# Mutations in a nanobody directed at a Staphylococcus simulans Rib/alpha-like domain

The target is a Rib/alpha-like domain-containing protein from Staphylococcus simulans.

Target sequence: MKYDPKAGEITKHFGEKATPDEVKSKVTVPGYPENSQPYTVTVDEAKIPDGQTPGEVEVPATVTYPDKTTDVVNVKVTTGPKDSDTYEPTTGEIKKHTVHLQLKKK

Starting nanobody, numbered sequentially along the chain: QVQLVESGGGLVRTGGSLRLSCAASGSSISDLIVKWYRQAPGLQREWIATIYPGGQRDYASSVEGRFTGSRENEETVYLYLNNLEPEDTAVYYCEVSDPDRSRSYWGQGTQVTVSS

All structures and binding changes described here come from computational prediction, not laboratory measurement.

## Round 1: S102T

The S102T variant is predicted to lose much of the starting design's affinity. In the binder's CDR3 loop, S102 only grazes target E16. Threonine keeps the hydroxyl and adds a methyl group, yet the variant cannot be placed reliably on the target. So faint an original contact does not explain the loss. The starting design remains the running best.

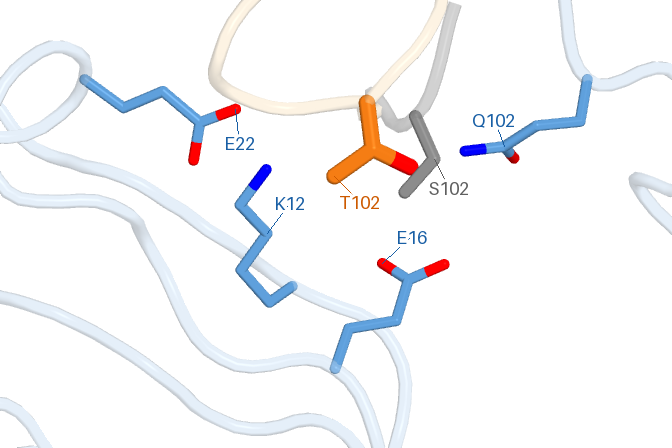
S102T laid onto the earlier pose near target K12, E16 and E22, with the old side chain gray, the new one orange and target residues blue. Only one of the repeated predictions is pictured each time, with dashes for its possible hydrogen bonds; the text goes by what most predictions agree on, which may be fewer bonds.

## Round 2: P99T+S104D

The computed verdict on P99T+S104D is strongly destabilizing for binding. In CDR3, P99 rests against target E22 and K26 and hydrogen-bonds through its backbone to target K12, while binder S104 makes no lasting contact. The variant has no dependable pose. Removing the proline ring may loosen the loop, but the added charge could also contribute.

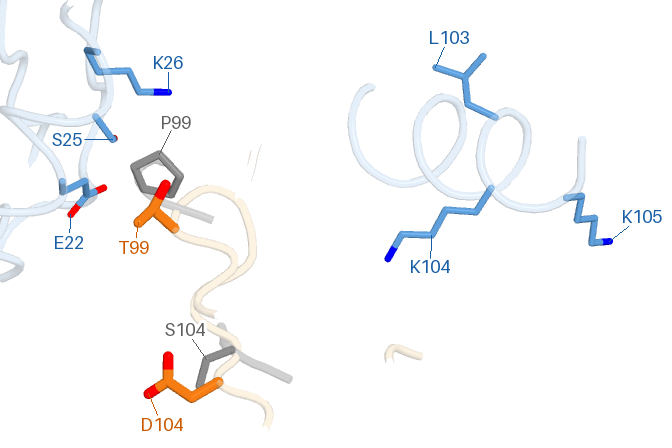
P99T+S104D, shown with target E22, S25, K26 and K104.

## Round 3: K35F+S102D

Introducing K35F+S102D sharply decreases predicted affinity. K35, in CDR1, forms a salt bridge with target D21 that phenylalanine cannot make. Aspartate at binder position 102 would also bring a negative charge near target E16. Either could be costly, and no clear binding arrangement emerges to distinguish them.

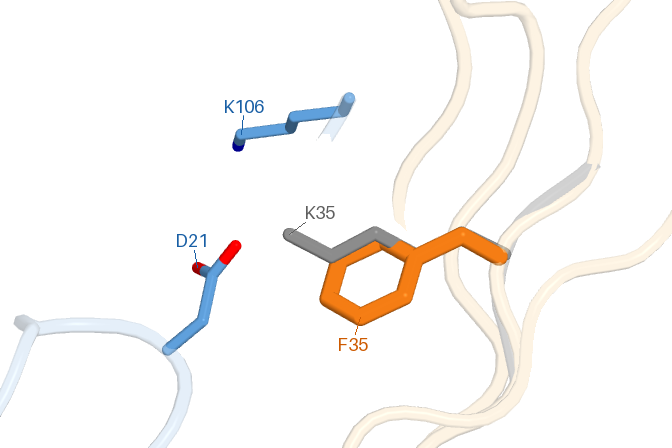
K35F laid onto the earlier pose, with target D21 and K106.

## Round 4: S102V+Y105R

With S102V+Y105R in place, the binder is expected to bind far worse. Valine removes the hydroxyl near target E16, and arginine replaces a CDR3 tyrosine that has no consistent contact with the target. The modelled placement becomes uncertain. Valine shares threonine's branched shape, which may suit this loop poorly, although its effect is not isolated here.

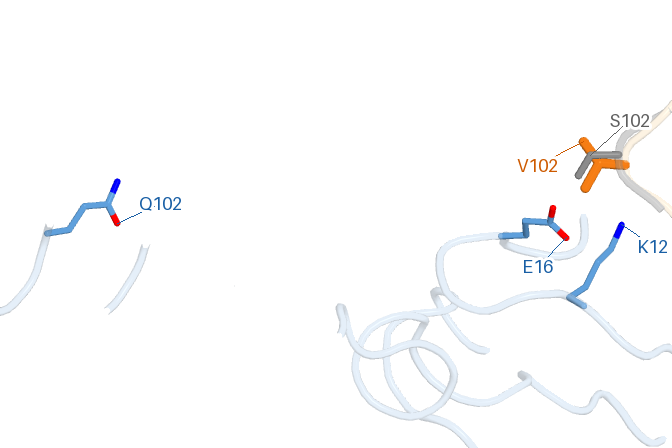
S102V, shown with target K12, E16 and Q102.

## Round 5: S102Q

Modelled with the target, the S102Q variant appears to be a weaker binder, though the drop is smaller than for threonine. Glutamine is polar and reaches farther than the serine that brushes target E16, but it yields no trustworthy pose. Serine's small size may matter as well as its polarity. The starting design is still the running best.

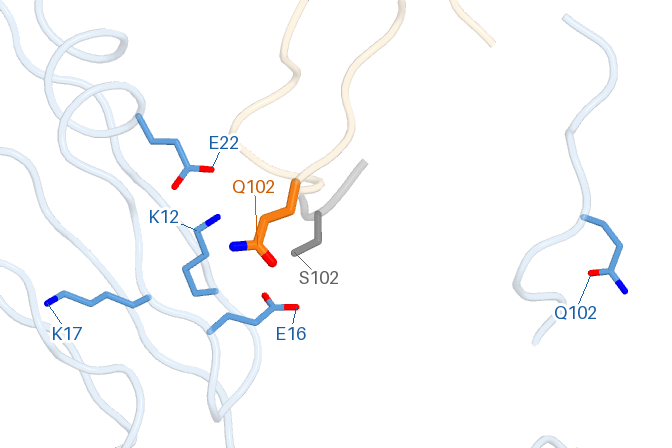
S102Q, shown with target K12, E16, K17 and E22.

## Round 6: I33V

The I33V variant suffers a large loss of predicted affinity. I33, in CDR1, lies against E22 and S25 of the target helix. Valine is just one carbon shorter, yet the complex no longer settles into a credible arrangement. Isoleucine's full length is probably needed to reach the helix surface.

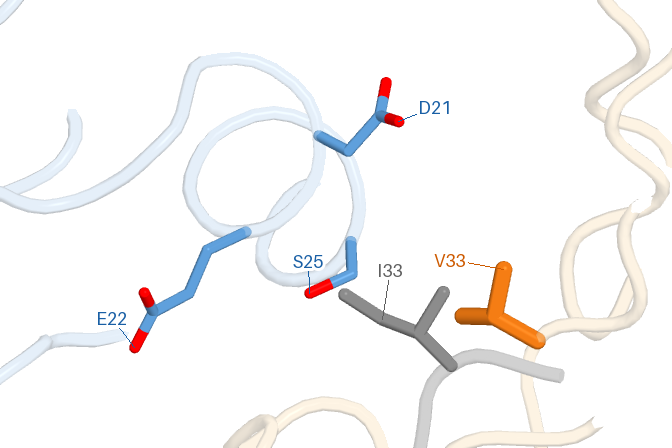
I33V, shown with target D21, E22 and S25.

## Round 7: Y52F+Q56N

Y52F+Q56N is computed to stabilize binding, and the variant becomes the running best. Both positions lie in CDR2. F52 gives up the tyrosine's hydrogen bond to target D21 but keeps the ring against D21, K24 and S25.

Binder Q56 contacts T40 and V41 on a target strand and hydrogen-bonds to the V41 backbone. The shorter N56 lies along Y39, T40 and V41, without that bond in this model, and neighboring binder R57 gains contact with target P38. A closer fit of CDR2 to the strand may explain the gain, but neither mutation can be credited alone.

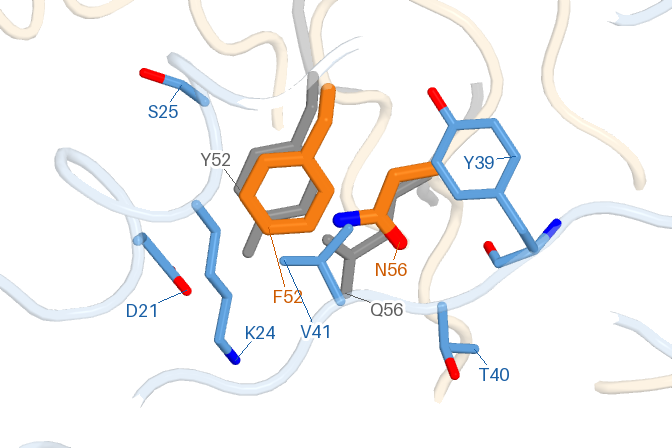
Y52F+Q56N, shown with target D21, K24, S25, Y39, T40 and V41.

## Round 8: G55V+N56Q

Introducing G55V+N56Q lowers predicted affinity relative to the new running best. In CDR2, V55 touches target E34 and Y39 but lacks the backbone hydrogen bond that G55 makes to Y39. The restored glutamine bonds to the backbone of target K24 and keeps Y39 and V41, while leaving T40. Binder R57 also loses target P38. The larger side chains may keep the loop from seating closely, and the pair is dropped.

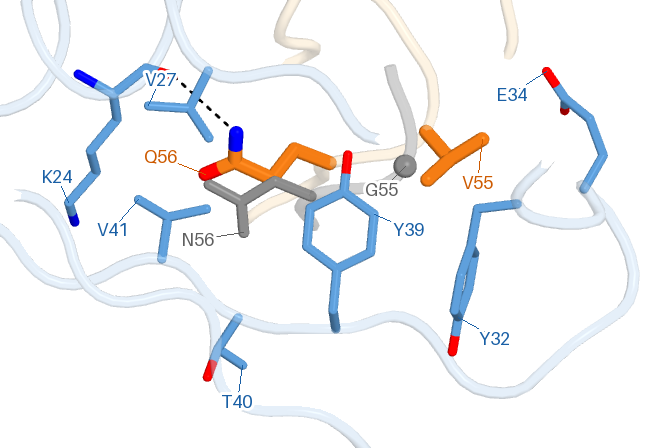
G55V+N56Q, shown with target K24, E34, Y39, T40 and V41.

## Round 9: S97H

With S97H in place, the binder is expected to bind better, and the mutation joins Y52F+Q56N in the running best. S97, in CDR3, has no stable contact with the target. Histidine reaches target E22, lying against it and forming a hydrogen bond. Its ring can donate such a bond to a carboxylate, and this new interaction apparently outweighs the loss of contact between binder P99 and target K26.

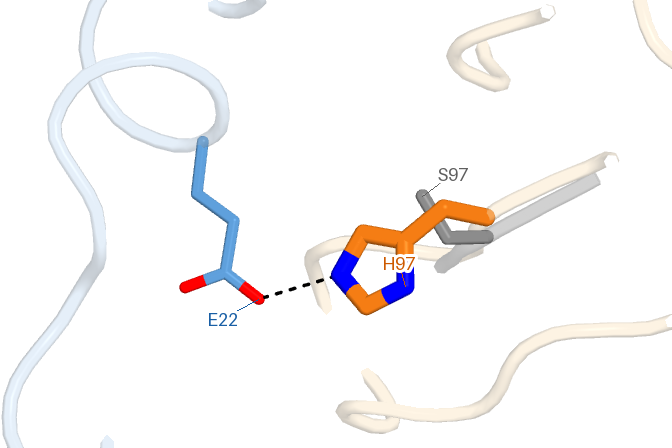
S97H, shown with target E22.

## Round 10: P53D

In the modelled complex, the P53D variant appears to be a much weaker binder. P53, in CDR2, sits against target S25, whereas aspartate makes no persistent contact. Binder D58 gains a salt bridge to target K24 but also approaches the like-charged D21. Proline probably supplies both a compact contact surface and a constraint on the loop's shape.

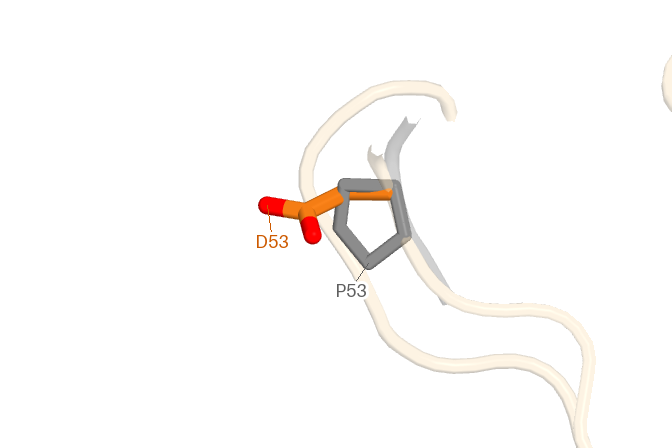
P53D, with the old binder laid onto the new pose and no target residue close enough to draw.

## Round 11: N56L

The N56L variant loses predicted affinity. In the running best, N56 now hydrogen-bonds to the backbone of target V41 as well as lying along the strand. Leucine keeps Y39, T40 and V41 and adds target K24, but its nonpolar side chain cannot make that bond.

The pose shifts, separating binder I33 from target D21 and binder R57 from target P38, and breaking the G55 backbone bond to target Y39. Binder D58 again sits near target K24 and D21. The asparagine amide seems to help hold CDR2 in register.

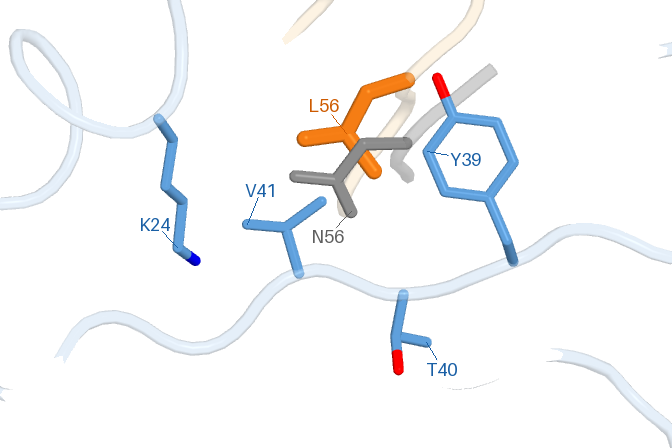
N56L, shown with target K24, Y39, T40 and V41.

## Round 12: K35T+T50H

The prediction for K35T+T50H is a severe destabilization of binding. Threonine at 35 removes the salt bridge to target D21, while histidine adds bulk at CDR2 position 50, where threonine only skims the same aspartate. No well-defined pose results. Together with round 3, this suggests that the lysine matters, although it is never replaced on its own.

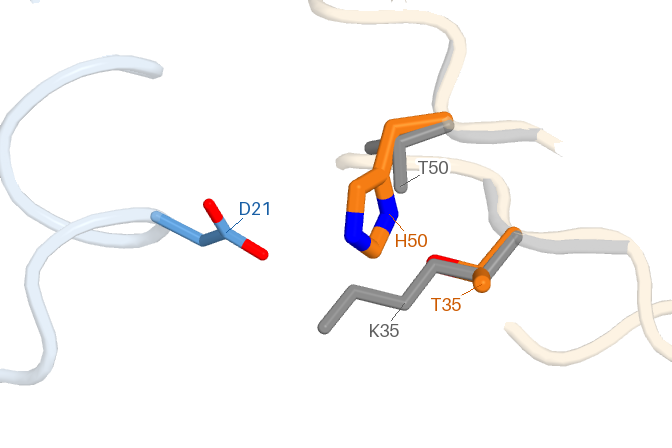
K35T+T50H laid onto the earlier pose, with target D21.

## Round 13: D100G+S102G

Introducing D100G+S102G greatly reduces computed affinity. In the running best, CDR3 residue D100 forms a salt bridge with target K26, and S102 hydrogen-bonds to target K12. Both interactions disappear, and G100 makes only glancing contact with target K12 and E22. The binder shifts, and H97 loses its hold on target E22. Besides removing polar side chains, the glycines may leave CDR3 too flexible.

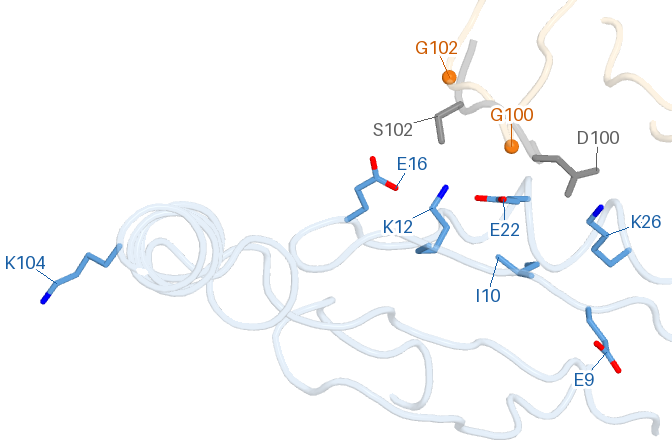
D100G+S102G, shown with target K12, E16, E22 and K26.

## Round 14: F52Q+G54S

With F52Q+G54S in place, the binder is expected to bind much worse. Glutamine hydrogen-bonds to the backbone of target D21 and S25 and stays against K24 and S25, but loses the ring's packing with D21. In the same loop, S54 hydrogen-bonds to target Y39, which G54 only brushes. However, the pose moves and binder G55 loses its backbone bond to Y39. The new polar contacts apparently cannot replace the fit of the aromatic ring and the original loop.

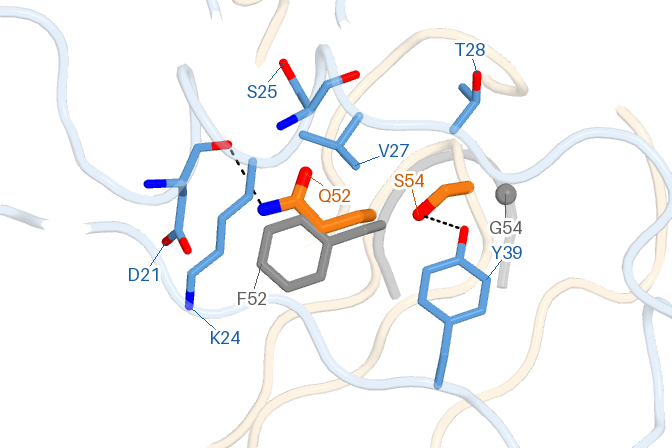
F52Q+G54S, shown with target D21, K24, S25 and Y39.

## Round 15: P99L+S102P

The P99L+S102P variant is modelled as a far weaker binder. P99 contacts target E22 and bonds through its backbone to target K12, which S102 also engages. The mutations remove one proline, insert another and delete the serine hydroxyl, leaving no convincing pose. A change in CDR3 shape is a plausible cause, though the mutations cannot be separated.

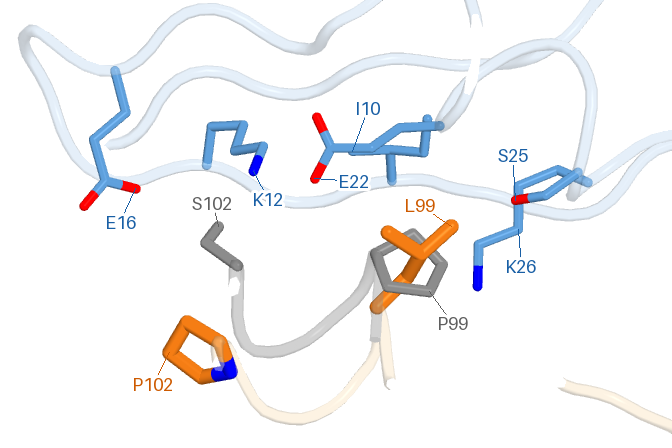
P99L+S102P, shown with target K12, E16, E22 and K26.

## Round 16: P53S

The P53S variant is predicted to lose affinity heavily. Serine retains only a trace of the proline's contact with target S25. Binder S102 gains a hydrogen bond to target E22, and binder D58 again lies near target K24 and D21, but these changes do not compensate. Because neutral serine also fares badly, the loss with P53D probably reflects the missing proline more than the added charge.

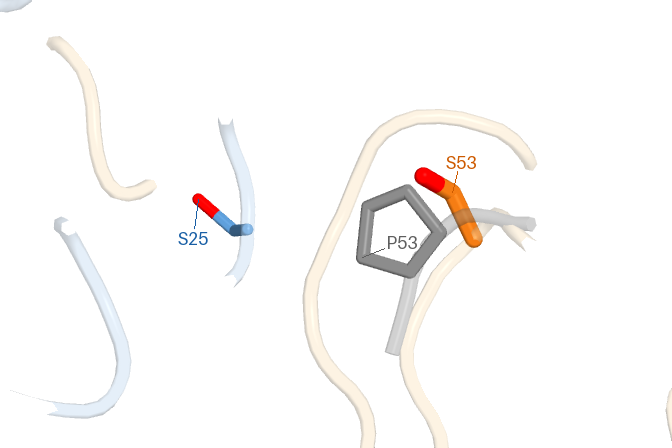
P53S, shown with target S25.

## Round 17: N56D

N56D is computed to be highly destabilizing for binding. Aspartate nearly matches the shape of the asparagine lying along target Y39, T40 and V41, but it is charged and lacks the amide's hydrogen-bond donor. The variant finds no reliable placement. The bond to the V41 backbone may need that donor, and a carboxylate is likely costly to bury against this strand.

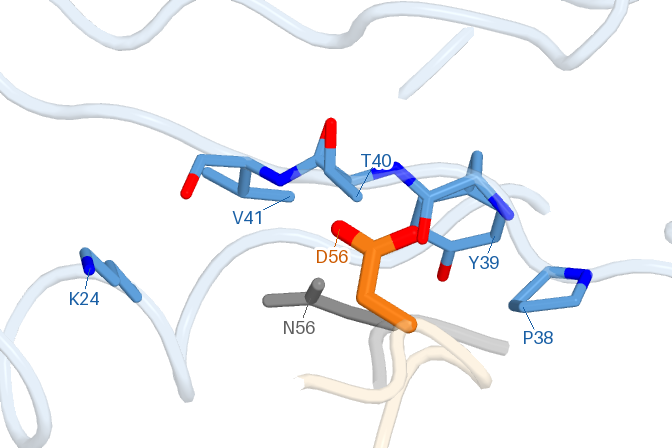
N56D laid onto the earlier pose, with target K24, Y39, T40 and V41.

## Round 18: G55A

Introducing G55A increases predicted affinity, and the mutation is carried into the running best. Alanine preserves the backbone hydrogen bond to target Y39 and adds contact with target Y32, E34 and Y39. Binder R57 also gains a hydrogen bond to the E34 backbone. The methyl group appears to fill a small space beside the target loop without displacing CDR2.

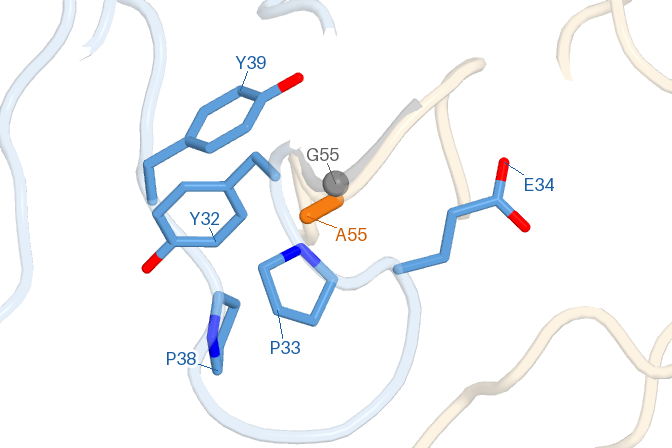
G55A, shown with target Y32, E34, P38 and Y39.

## Round 19: A55I

With A55I in place, the binder is expected to bind worse than the alanine version. Isoleucine keeps target Y32, E34 and Y39 and reaches P38, but the backbone bond to Y39 is lost, as it is with valine. Binder R57 loses target E34 and P38, framework residue S70 leaves target N35, and binder D58 returns to the vicinity of target K24 and D21. The site seems to have room for a methyl group but not a branched side chain, so alanine stays.

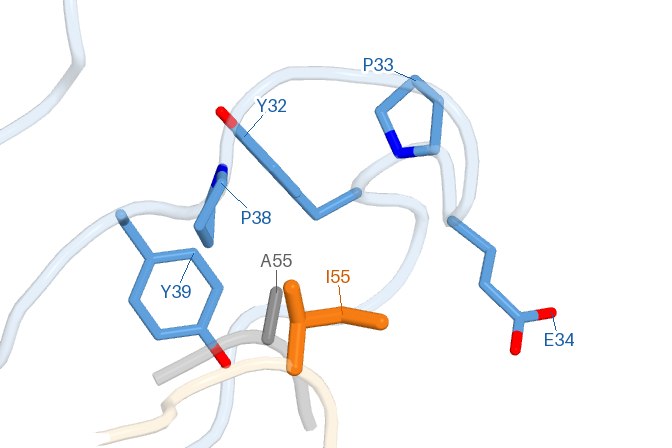
A55I, shown with target Y32, E34, P38 and Y39.

## The final design

The best design overall carries Y52F+G55A+Q56N+S97H. It is predicted to bind far better than the starting nanobody, and its interface is modelled with confidence.

Final sequence: QVQLVESGGGLVRTGGSLRLSCAASGSSISDLIVKWYRQAPGLQREWIATIFPGANRDYASSVEGRFTGSRENEETVYLYLNNLEPEDTAVYYCEVHDPDRSRSYWGQGTQVTVSS

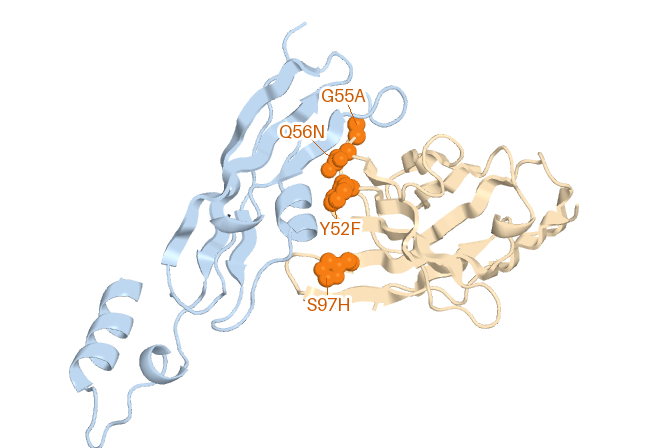
The whole final complex, with the target pale blue, the binder pale orange and the side chains that differ from the start as orange spheres.

## What this target wants from a binder

At the target helix spanning D21 to K26, the predictions favor close nonpolar packing flanked by matched polar groups. Binder I33, F52 and P53 supply the packing, and shortening the isoleucine or replacing the proline is costly. Binder H97 hydrogen-bonds to target E22, while K35 and D100 pair with target D21 and K26. Support for these salt bridges, and for the ring at 52, comes from paired mutations and is less direct.

Along the target's Y32 to V41 stretch, the models favor compact side chains that preserve backbone hydrogen bonds: alanine at binder position 55 and a neutral amide, asparagine in the best design, at 56. In that design, binder R57 engages target E34, N35 and P38, and framework residues S70 and R71 also reach N35.

In CDR3, the predictions favor keeping P99 and S102, both of which bond to target K12. Every variant that alters either one ranks lower. The models also argue against branched side chains at binder position 55, leucine or aspartate at 56, and added contacts that come at the expense of the backbone bond to target Y39.